Tuning an antibody Fv against a DUF493 domain protein

The target, a DUF493 domain-containing protein from the Bacteroidota/Chlorobiota group: MKLKGKIKSNGIGKQAKDFNKEQVNYPITFNFKAMMDAHIDDDENKQSLAEAFNKFDIKHSYTDKKISSKGTYVSFTYKITIVSKQIMNEFYAHLKTVNGLKFAL

The starting Fv: VH: EVQLQQPGPVLVKPGASVRMSCKASGYSLTIYFFNWVKQSHGKSLEWIGIISPILGLAKYNQKFKGKATLTVDTSSSTAYMELNSLTSEDSAVYYCTRTNIFLGTNTLLPYWGQGTSVTVSS VL: DVVLTQTPLSLPVNIGDQASISCKSTKSLLYEKDLYYLDWYLQKPGQSPQLLIYLVEWRFSGVPDRFSGSGSGTDFTLKISRVEAEDLGVYYCFQALFPPTFGSGTKLEIK

Structure prediction before any mutation:
């Protein structure tokens, strides 16, 4: 009985309450991509990322690696779970201090 | 995914102002920069400006300083743009976008609203 | 101001063809060592722009691997290895190393 009169597509109407129910709910699991300096060994780069995850007790699972066309950068992909908005904010602020990290998504 | 909800088309008179909204919904990472982009009919895209919801501070393309005013309501995750002193040259589709990039200085625009069409009728 | 000039302005193709789009910048887009701030967007007919490629060569989530990007300095290229109907629309390059600007656009259309 929870879908009476459900508004689909776009959400243009006056259904602000129902629309707001689609706000982010924690915990959230997503693919995190980090582009690192490839002159740093893969193990060292992965250790730096692992240290960042562990600082905030972030569950993480390595899934993929891709190297740039000239070999200067390497992208590591992790599936990570963040349990609160506060941890999300603190983690992303902390990323600025991670050695070798050039870009994150 | 992030969805950005923008109002439908508006018709306004020359000399008036218009204020349009951009409401964010769905899951969103902590990077909350709203950007605004203008597209005149059949033409390229022009970046208008960016606003930080946390600080409420905006930066503008110099072309749009004095024309556009960006604000944000953090409690509702809604950004606003007001265009003043409208002329026919302001007739365009106006997109809001929201960056999801946390590092680097690049302004990446991964999430776009459907756009608000503004027609300034002579 | 940084001007991004795209060629061609219109690119007629048949489905299955390879397509190649050029973007030239009036200033180098080098941020550091081989890292260039140049992105690509696609605007399909009647839709908002969508991100395809960031930082020259990296595909955004969900973008098919038939899309590839390359380039350095001031010269950048987007390639589509086999055009599909869903790829039709206008392609824009974009930079924000300087005050943000979009390219002039390239319309990919059926011959």
């Amino acid at each position: 009985m929870k879908l009476k009169g459900k508004i689909k597509s776009n959400g243009i109407g006056k259904q602000a309450k129902d629309f707001n129910k689609e706000q982010v709910n924690y915990p959230i699991t997503f693919n995190f991509k980090a582009m690192m300096d490839a002159h740093i060994d893969d193990d060292e780069n992965k250790q730096s990322l692992a240290e960042a995850f562990n600082k905030f007790d972030i569950k993480h699972s390595y899934t993929d690696k891709k190297i740039s066309s000239k070999g200067t950068y390497v992208s590591f992909t992790y599936k990570i779970t963040i349990v609160s908005k506060q941890i999300m904010n603190e983690f992303y602020a902390h990323l600025k201090t991670v050695n070798g990290l050039k870009f994150a998504l | 995914e992030v969805q950005l909800q923008q109002p439908g088309p508006v018709l306004v008179k020359p000399g008036a102002s218009v204020r349009m909204s951009c409401k964010a919904s769905g899951y969103s990472l902590t990077i909350y920069f709203f950007n605004w982009v203008k597209q005149s009919h059949g033409k390229s895209l022009e970046w208008i400006g960016i606003i930080s919801p946390i600080l409420g501070l905006a930066k503008y393309n110099q072309k749009f300083k004095g024309k556009a005013t960006l604000t944000v309501d953090t409690s509702s995750s809604t950004a606003y743009m007001e265009l003043n002193s409208l002329t026919s040259e302001d007739s365009a589709v106006y997109y809001c976008t929201r960056t999801n990039i946390f590092l680097g200085t690049n302004t990446l625009l991964p999430y776009w609203g459907q756009g608000t069409s503004v027609t300034v009728s002579s | 101001d940084v001007v991004l000039t795209q060629t061609p302005l219109s690119l007629p193709v048949n489905i299955g063809d390879q397509a190649s789009i050029s973007c030239k910048s009036t200033k180098s887009l080098l941020y550091e060592k081989d890292l260039y701030y140049l992105d690509w967007y696609l605007q399909k007919p009647g839709q908002s722009p969508q991100l395809l490629i960031y930082l020259v060569e990296w595909r955004f989530s969900g973008v098919p691997d038939r899309f590839s990007g390359s380039g350095s300095g001031t010269d950048f290229t987007l390639k589509i290895s086999r055009v599909e109907a869903e790829d039709l629309g206008v392609y824009y390059c974009f930079q924000a190393l300087f005050p943000p600007t979009f390219g002039s656009g390239t319309k990919l259309e059926i011959k």

Residues marked HC or LC belong to the antibody's heavy or light chain, and all others to the target. Numbering is sequential along each chain. Every structure here is a model, and every binding outcome a prediction drawn from it rather than a measurement.

At the outset, CDR-H3 lies against a helix bearing Tyr92 and Leu95 and a strand bearing Phe103 and Ala104. The light chain covers Met35, Tyr73 and a polar stretch from Lys66 to Thr72. Each step makes a few swaps in the parent, the best design so far.

Step 1 is HC I101K + LC K33N + LC Y54F. HC Ile101 grazes Ala104, LC Lys33 touches Thr72 and makes a backbone hydrogen bond to Tyr73, and LC Tyr54 rests on Phe103 and Leu105. With these swaps, predicted binding appears greatly diminished. No reliable pose emerges. A charge beside the nonpolar strand may be costly, but the swaps cannot be judged separately.

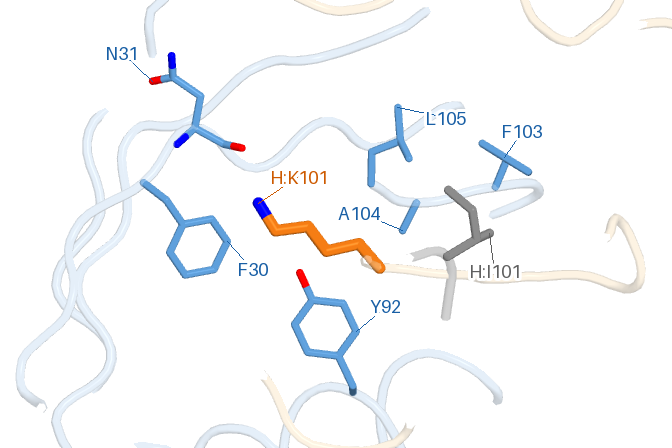
HC I101K laid onto the parent's pose near Phe103, Ala104 and Leu105, with the old side chain gray, the new orange and target residues blue. Each close-up shows one of several predicted models, with close polar atoms joined by dashes; a bond that most other predictions lack is treated as absent in the text.

Step 2 is HC S28G + LC L35M. HC Ser28 brushes Val24 and Tyr26, while LC Leu35 sits against Met35 and Tyr73. The variant is a stronger predicted hit and becomes the parent. The pose shifts, HC Gly28 has no steady partner, and LC Met35 keeps only Tyr73. These contacts do not explain the gain.

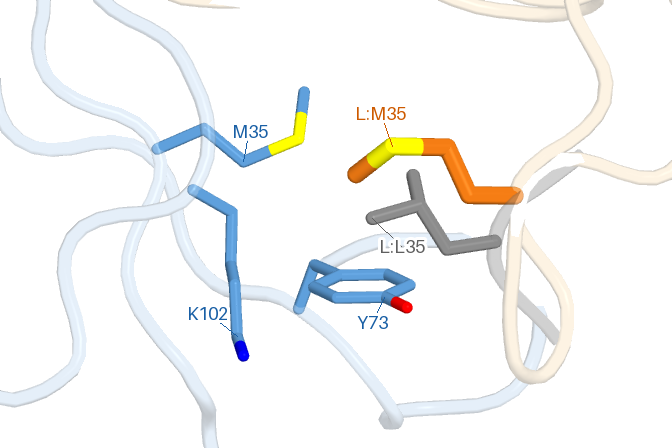
LC L35M beside Met35, Tyr73 and Lys102.

Step 3, HC T105P + HC L109V, alters two CDR-H3 residues with no steady target contact. The complex is predicted to form less readily, so the parent stays. HC Pro105 reaches Phe103 and HC Val109 touches nothing on the target, leaving the loss unexplained.

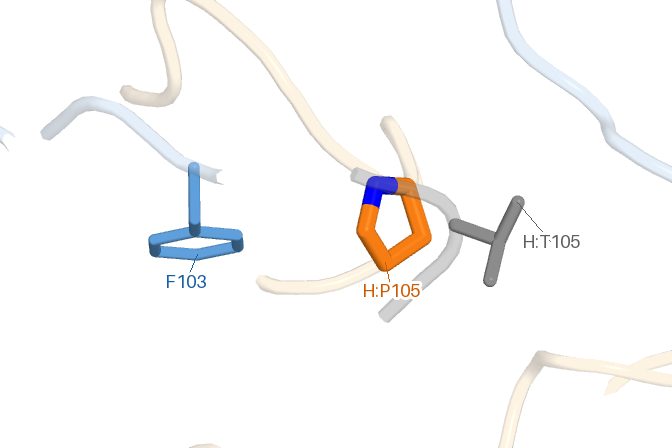
HC T105P beside Phe103.

Step 4 is HC L29F + LC M35Y. HC Leu29 has no steady contact in this parent, and LC Met35 leans on Tyr73. The computed effect on binding is a large reduction. No pose is trustworthy; either new ring could be crowding its surroundings.

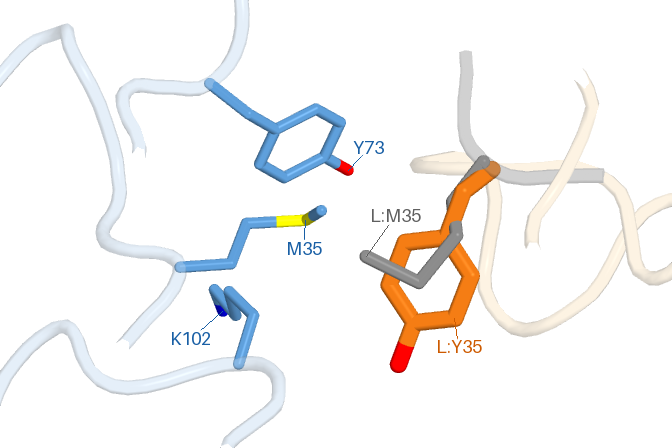
LC M35Y laid onto the parent's pose near Met35, Tyr73 and Lys102.

Step 5 is HC F102L + LC Y54F. Both old rings touch Leu105, and LC Tyr54 also meets Phe103. The pair reduces predicted affinity. HC Leu102 lies against Tyr92 instead, while LC Phe54 keeps both partners. The smaller leucine may fill the site less well, though the lost hydroxyl could also matter.

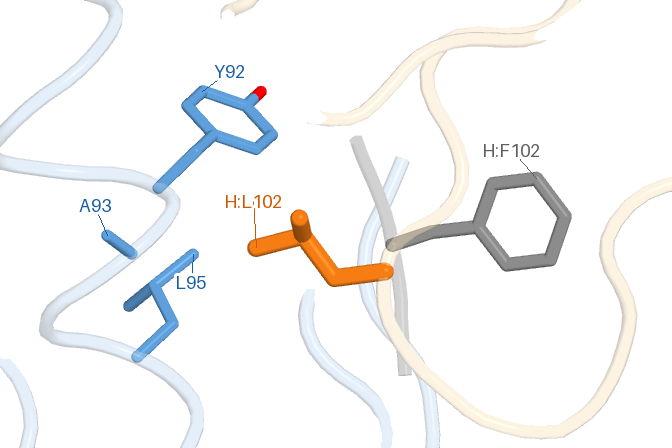
HC F102L near Tyr92 and Leu95, with the parent laid onto the new pose.

Step 6 is HC L57E + HC T105P + LC F98Y, all at positions without a steady target contact. Versus the parent, this variant is probably the stronger binder in the model, and it is carried forward. HC Pro105 again meets Phe103, the other two stay clear, and HC Thr30 picks up Asn89. Proline may stiffen the loop while offering a nonpolar face. Its presence here casts suspicion on HC L109V in step 3, although neither swap is isolated.

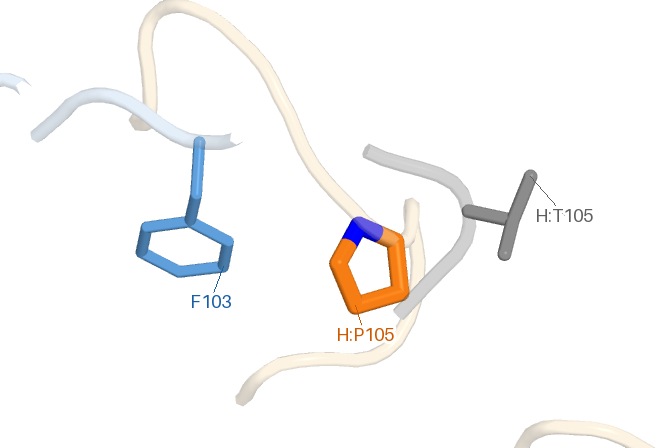
HC T105P beside Phe103, with the parent laid onto the new pose.

Step 7 is HC G28S + HC L103F. HC Gly28 skims Val24, Tyr26 and Met88. HC Leu103 lies along Leu101, Lys102 and Phe103, with a backbone hydrogen bond to Ala104. Predicted binding appears diminished. HC Ser28 stays peripheral, and HC Phe103 adds Leu95 and Lys96, but HC Ile101 loses Leu105 and HC Phe102 loses Phe91. The larger ring may gain its contacts by displacing its neighbors.

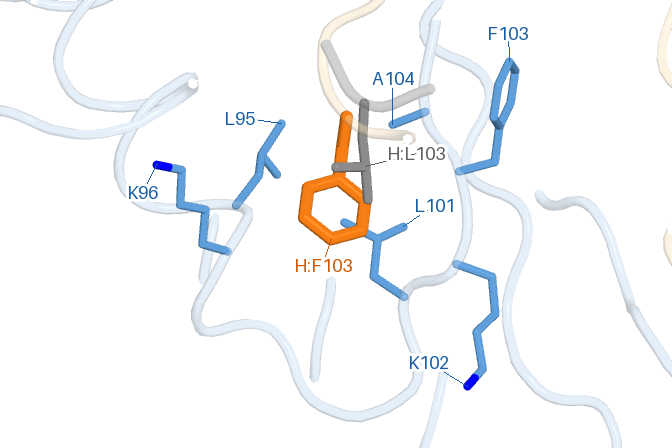
HC L103F among Leu95, Lys96 and Leu101 to Ala104, with the parent laid onto the new pose.

Step 8, HC I54E + HC L109V, replaces two residues that make no consistent target contact. The variant is a weaker predicted hit. HC Glu54 grazes Asn10, Ile12 and Gly13 without a charged partner, and HC Val109 stays clear. HC Ile31 loses Tyr92 and HC Phe102 loses Phe30 and Phe32, suggesting looser hydrophobic packing.

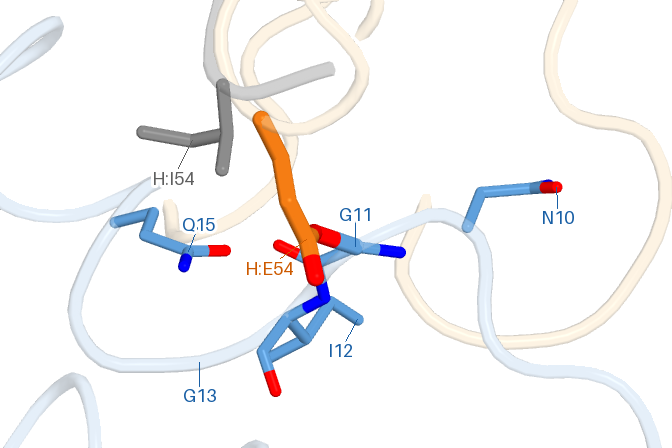
HC I54E near Asn10, Ile12 and Gly13, with the parent laid onto the new pose.

Step 9 is HC L29F + HC I31S + LC D34P. HC Leu29 now touches Met88 and Tyr92, and HC Ile31 touches Tyr92. LC Asp34 forms a salt bridge with Lys70 and a hydrogen bond with Thr72. The complex is predicted to form far less readily, with no dependable pose. Proline cannot make aspartate's bonds and serine offers little nonpolar surface, so either could be responsible.

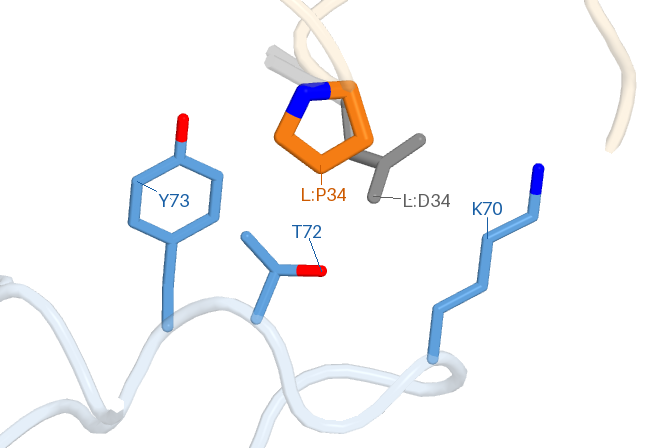
LC D34P laid onto the parent's pose near Lys70, Thr72 and Tyr73.

Step 10 is HC L29F + HC I101V. HC Leu29 rests on Met88 and Tyr92, and HC Ile101 on Phe103 and Leu105. The computed effect is an improvement, giving a new parent. HC Phe29 keeps Met88 and HC Val101 keeps Phe103. Fewer partners do not explain a gain, though valine may let the loop settle better. Since HC Phe29 is tolerated here, its companion swaps are the likelier causes in steps 4 and 9.

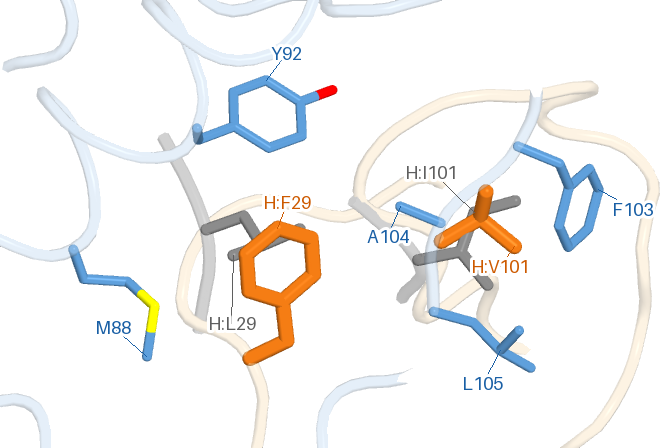
HC I101V + HC L29F near Met88, Tyr92, Phe103 and Leu105, with the parent laid onto the new pose.

Step 11 is HC I54F + HC N100F + HC L103A. In this parent HC Ile54 contacts Ala16 and Phe19, HC Asn100 brushes Leu105, and HC Leu103 spans Lys96 and Leu101 to Phe103. The swaps reduce predicted affinity. HC Phe100 settles on Leu105, but HC Phe54 loses its partners. HC Ala103 keeps just Leu101 and the backbone bond to Ala104, and is probably too short to fill the site.

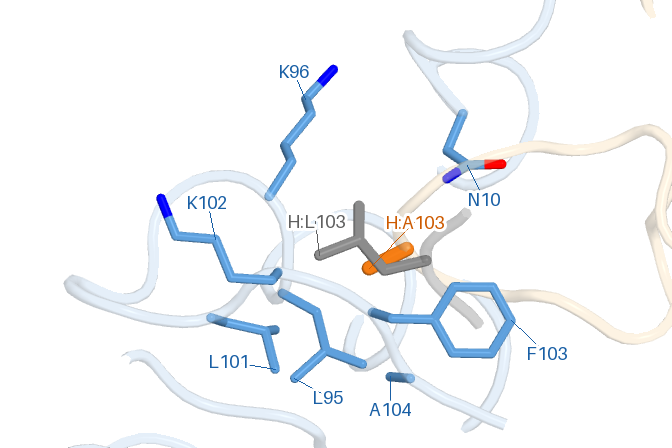
HC L103A near Lys96 and Leu101 to Ala104.

Step 12 is HC I54A + LC E32R + LC P100D. HC Ile54 covers Ala16 and Phe19, LC Glu32 forms a salt bridge with Lys102, and LC Pro100 grazes Leu3. The variant is probably a weaker binder than the parent in the model. HC Ala54 and LC Asp100 lose contact, LC Arg32 faces the like charge of Lys102, and the bridge from LC Asp34 to Lys70 breaks. Repulsion and lost packing may both contribute.

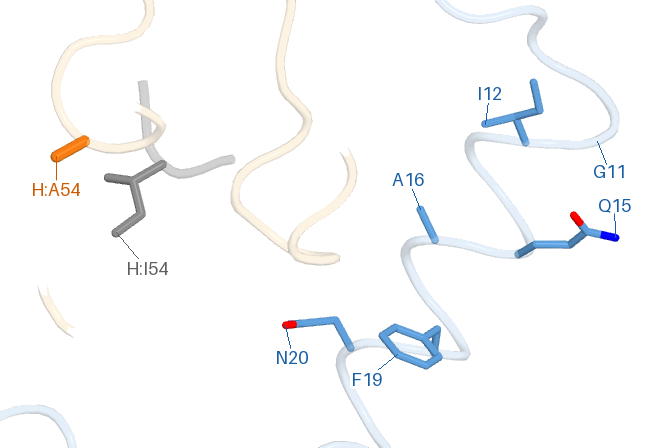
HC I54A near Ile12, Ala16 and Phe19.

Step 13, HC V101W + HC P105V, replaces two residues that lean on Phe103. Predicted binding appears sharply diminished. HC Trp101 moves to Lys96, HC Val105 loses contact, and HC Phe102 leaves Phe30, Phe32 and Met88. Added bulk or the loss of proline's rigidity probably unseats CDR-H3.

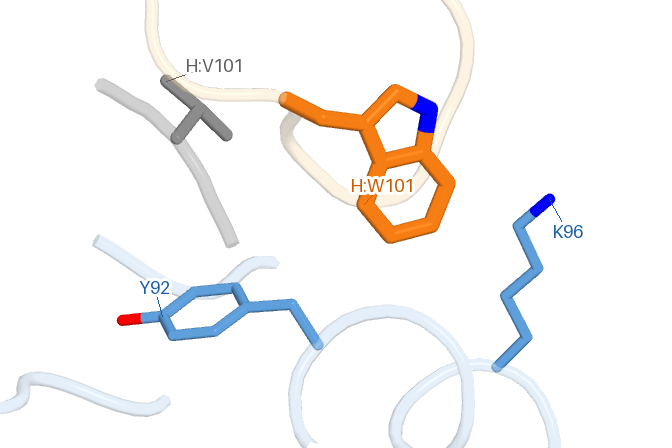
HC V101W near Tyr92 and Lys96, with the parent laid onto the new pose.

Step 14 is HC I31H + HC N106T + LC W58S. HC Ile31 touches Ile12, Asn89 and Tyr92, HC Asn106 brushes Asn10, and LC Trp58 covers Met35, Lys66, Ser68 and Ser75. The variant is a much weaker predicted hit. HC His31 keeps only Asn89, now hydrogen bonded, while HC Thr106 skims Phe103 and LC Ser58 skims Met35 and Tyr73. One new bond seems a poor trade for two broad nonpolar surfaces.

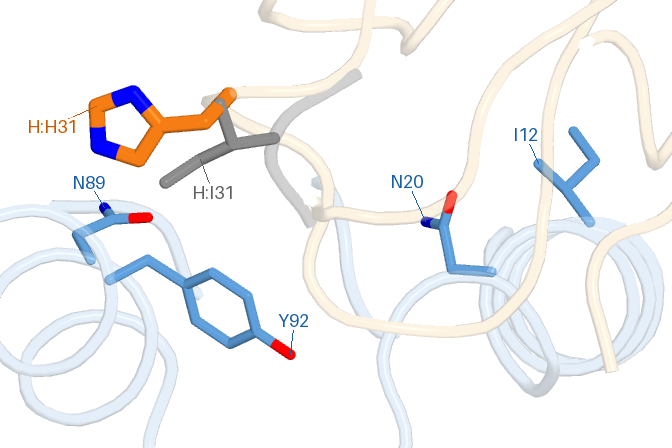
HC I31H among Ile12, Asn89 and Tyr92.

Step 15 is HC G104N + LC E32L + LC Y37R. HC Gly104 grazes Ser9 and Phe103, LC Glu32 pairs with Lys102, and LC Tyr37 has no steady partner. The complex is predicted to form less readily. LC Leu32 merely brushes Tyr73 and Lys102, and the other two make no steady contact. HC Phe102 again loses Phe30, Phe32 and Met88. The missing salt bridge may matter, as may glycine's backbone freedom.

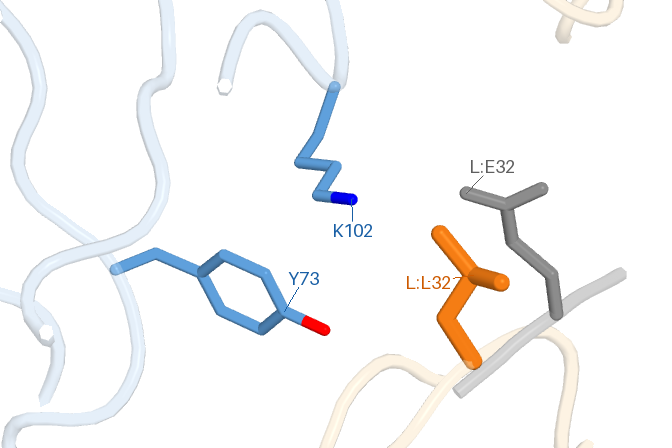
LC E32L near Tyr73 and Lys102.

Step 16 is HC I54Q + HC L103W + LC F60V. HC Ile54 meets Ala16 and Phe19, HC Leu103 spans Lys96 and Leu101 to Phe103, and LC Phe60 touches Leu105. The computed effect is a large reduction in binding. HC Gln54 and LC Val60 lose contact, and HC Trp103 keeps the Ala104 backbone bond but loses Phe103. Weaker packing at all three sites probably adds up.

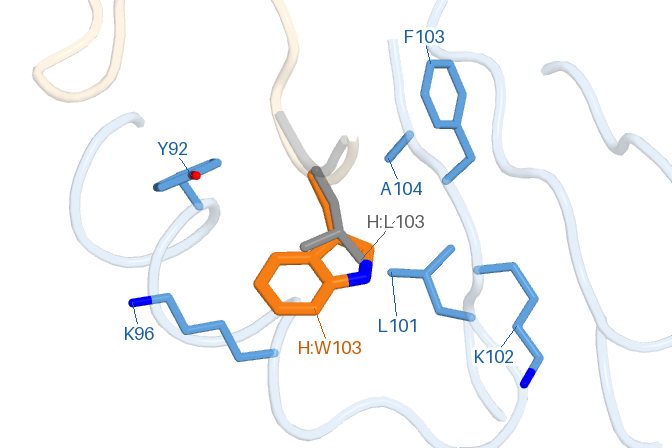
HC L103W near Lys96 and Leu101 to Ala104, with the parent laid onto the new pose.

Step 17 is HC I54F + HC P105I. HC Ile54 rests on Ala16 and Phe19, and HC Pro105 on Phe103. The pair greatly reduces predicted affinity. HC Phe54 finds no partner, HC Ile105 only grazes Phe103, and the light chain loses bonds to Lys70 and Tyr73. Together with step 13, this suggests that proline supplies loop shape, beyond being nonpolar.

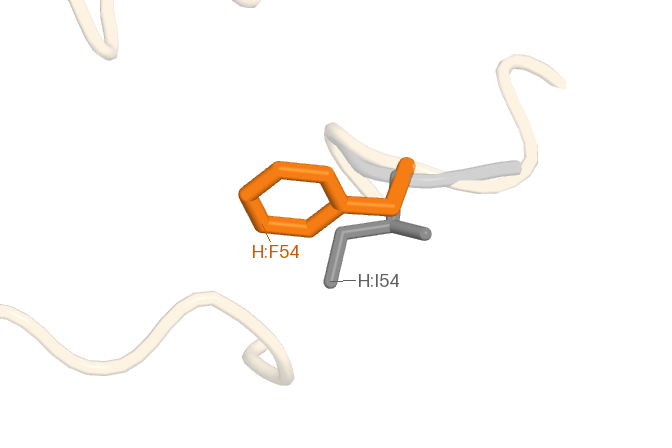
HC I54F with the parent laid onto the new pose and no target residue close enough to draw.

Step 18 is LC D34E + LC Y98H. LC Asp34 bonds to Lys70 and Thr72, and LC Tyr98 brushes Leu3. Versus the parent, the variant is probably the weaker binder in the model. LC His98 loses contact, while LC Glu34 touches both old partners but bonds to neither. The extra methylene likely misplaces the carboxylate.

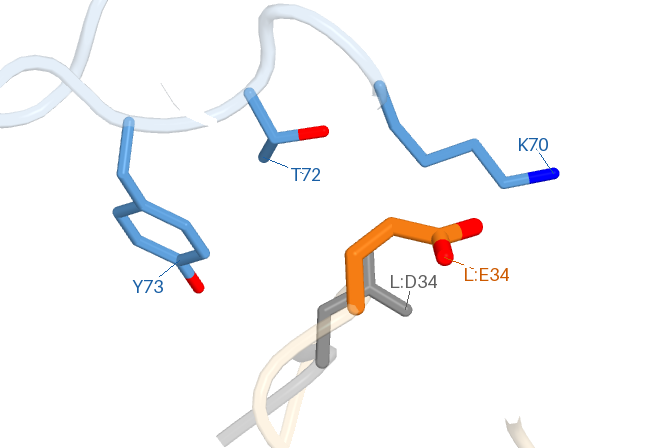
LC D34E beside Lys70, Thr72 and Tyr73.

The best design is that of step 10, with a confidently modeled interface and far better predicted binding than the start. It carries HC S28G + HC L29F + HC L57E + HC I101V + HC T105P, and LC L35M + LC F98Y.

Its sequence is: VH: EVQLQQPGPVLVKPGASVRMSCKASGYGFTIYFFNWVKQSHGKSLEWIGIISPILGEAKYNQKFKGKATLTVDTSSSTAYMELNSLTSEDSAVYYCTRTNVFLGPNTLLPYWGQGTSVTVSS VL: DVVLTQTPLSLPVNIGDQASISCKSTKSLLYEKDMYYLDWYLQKPGQSPQLLIYLVEWRFSGVPDRFSGSGSGTDFTLKISRVEAEDLGVYYCFQALYPPTFGSGTKLEIK

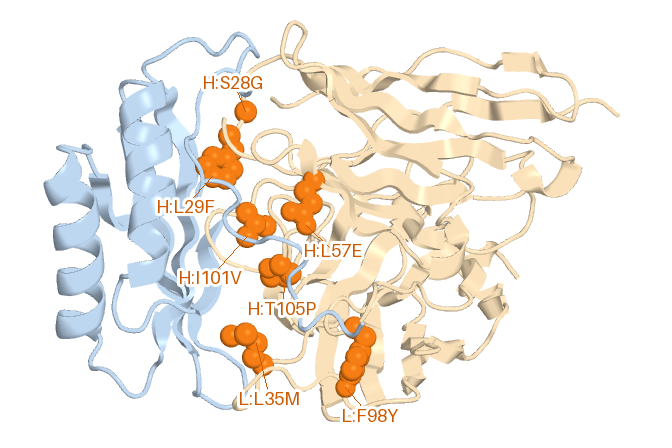
The whole final complex, with the target pale blue, the binder pale orange and side chains that differ from the start as orange spheres.

The predictions favor a closely fitted, hydrophobic CDR-H3, although no swap is tested alone. HC Phe102 sits among Phe30, Phe32, Met88, Phe91, Tyr92 and Leu95, and both it and the medium-sized HC Leu103 make backbone hydrogen bonds with Ala104. Compact HC Val101 and rigid HC Pro105 meet Phe103. Around this core, the models favor nonpolar cover: HC Phe29 on Met88, HC Ile31 on Ile12 and Tyr92, HC Ile54 on Ala16 and Phe19, LC Met35 on Tyr73, LC Trp58 on Met35, and LC Tyr54 and LC Phe60 on Leu105. At the rim they favor well-placed acids, LC Glu32 for Lys102 and the shorter LC Asp34 for Lys70 and Thr72.

The predictions argue against charge or bulk at HC 101, a larger or smaller residue at HC 103, and replacing HC Ile54 or HC Pro105. They also disfavor shrinking the aromatic contacts, putting tyrosine at LC 35, and removing, reversing or lengthening the rim acids.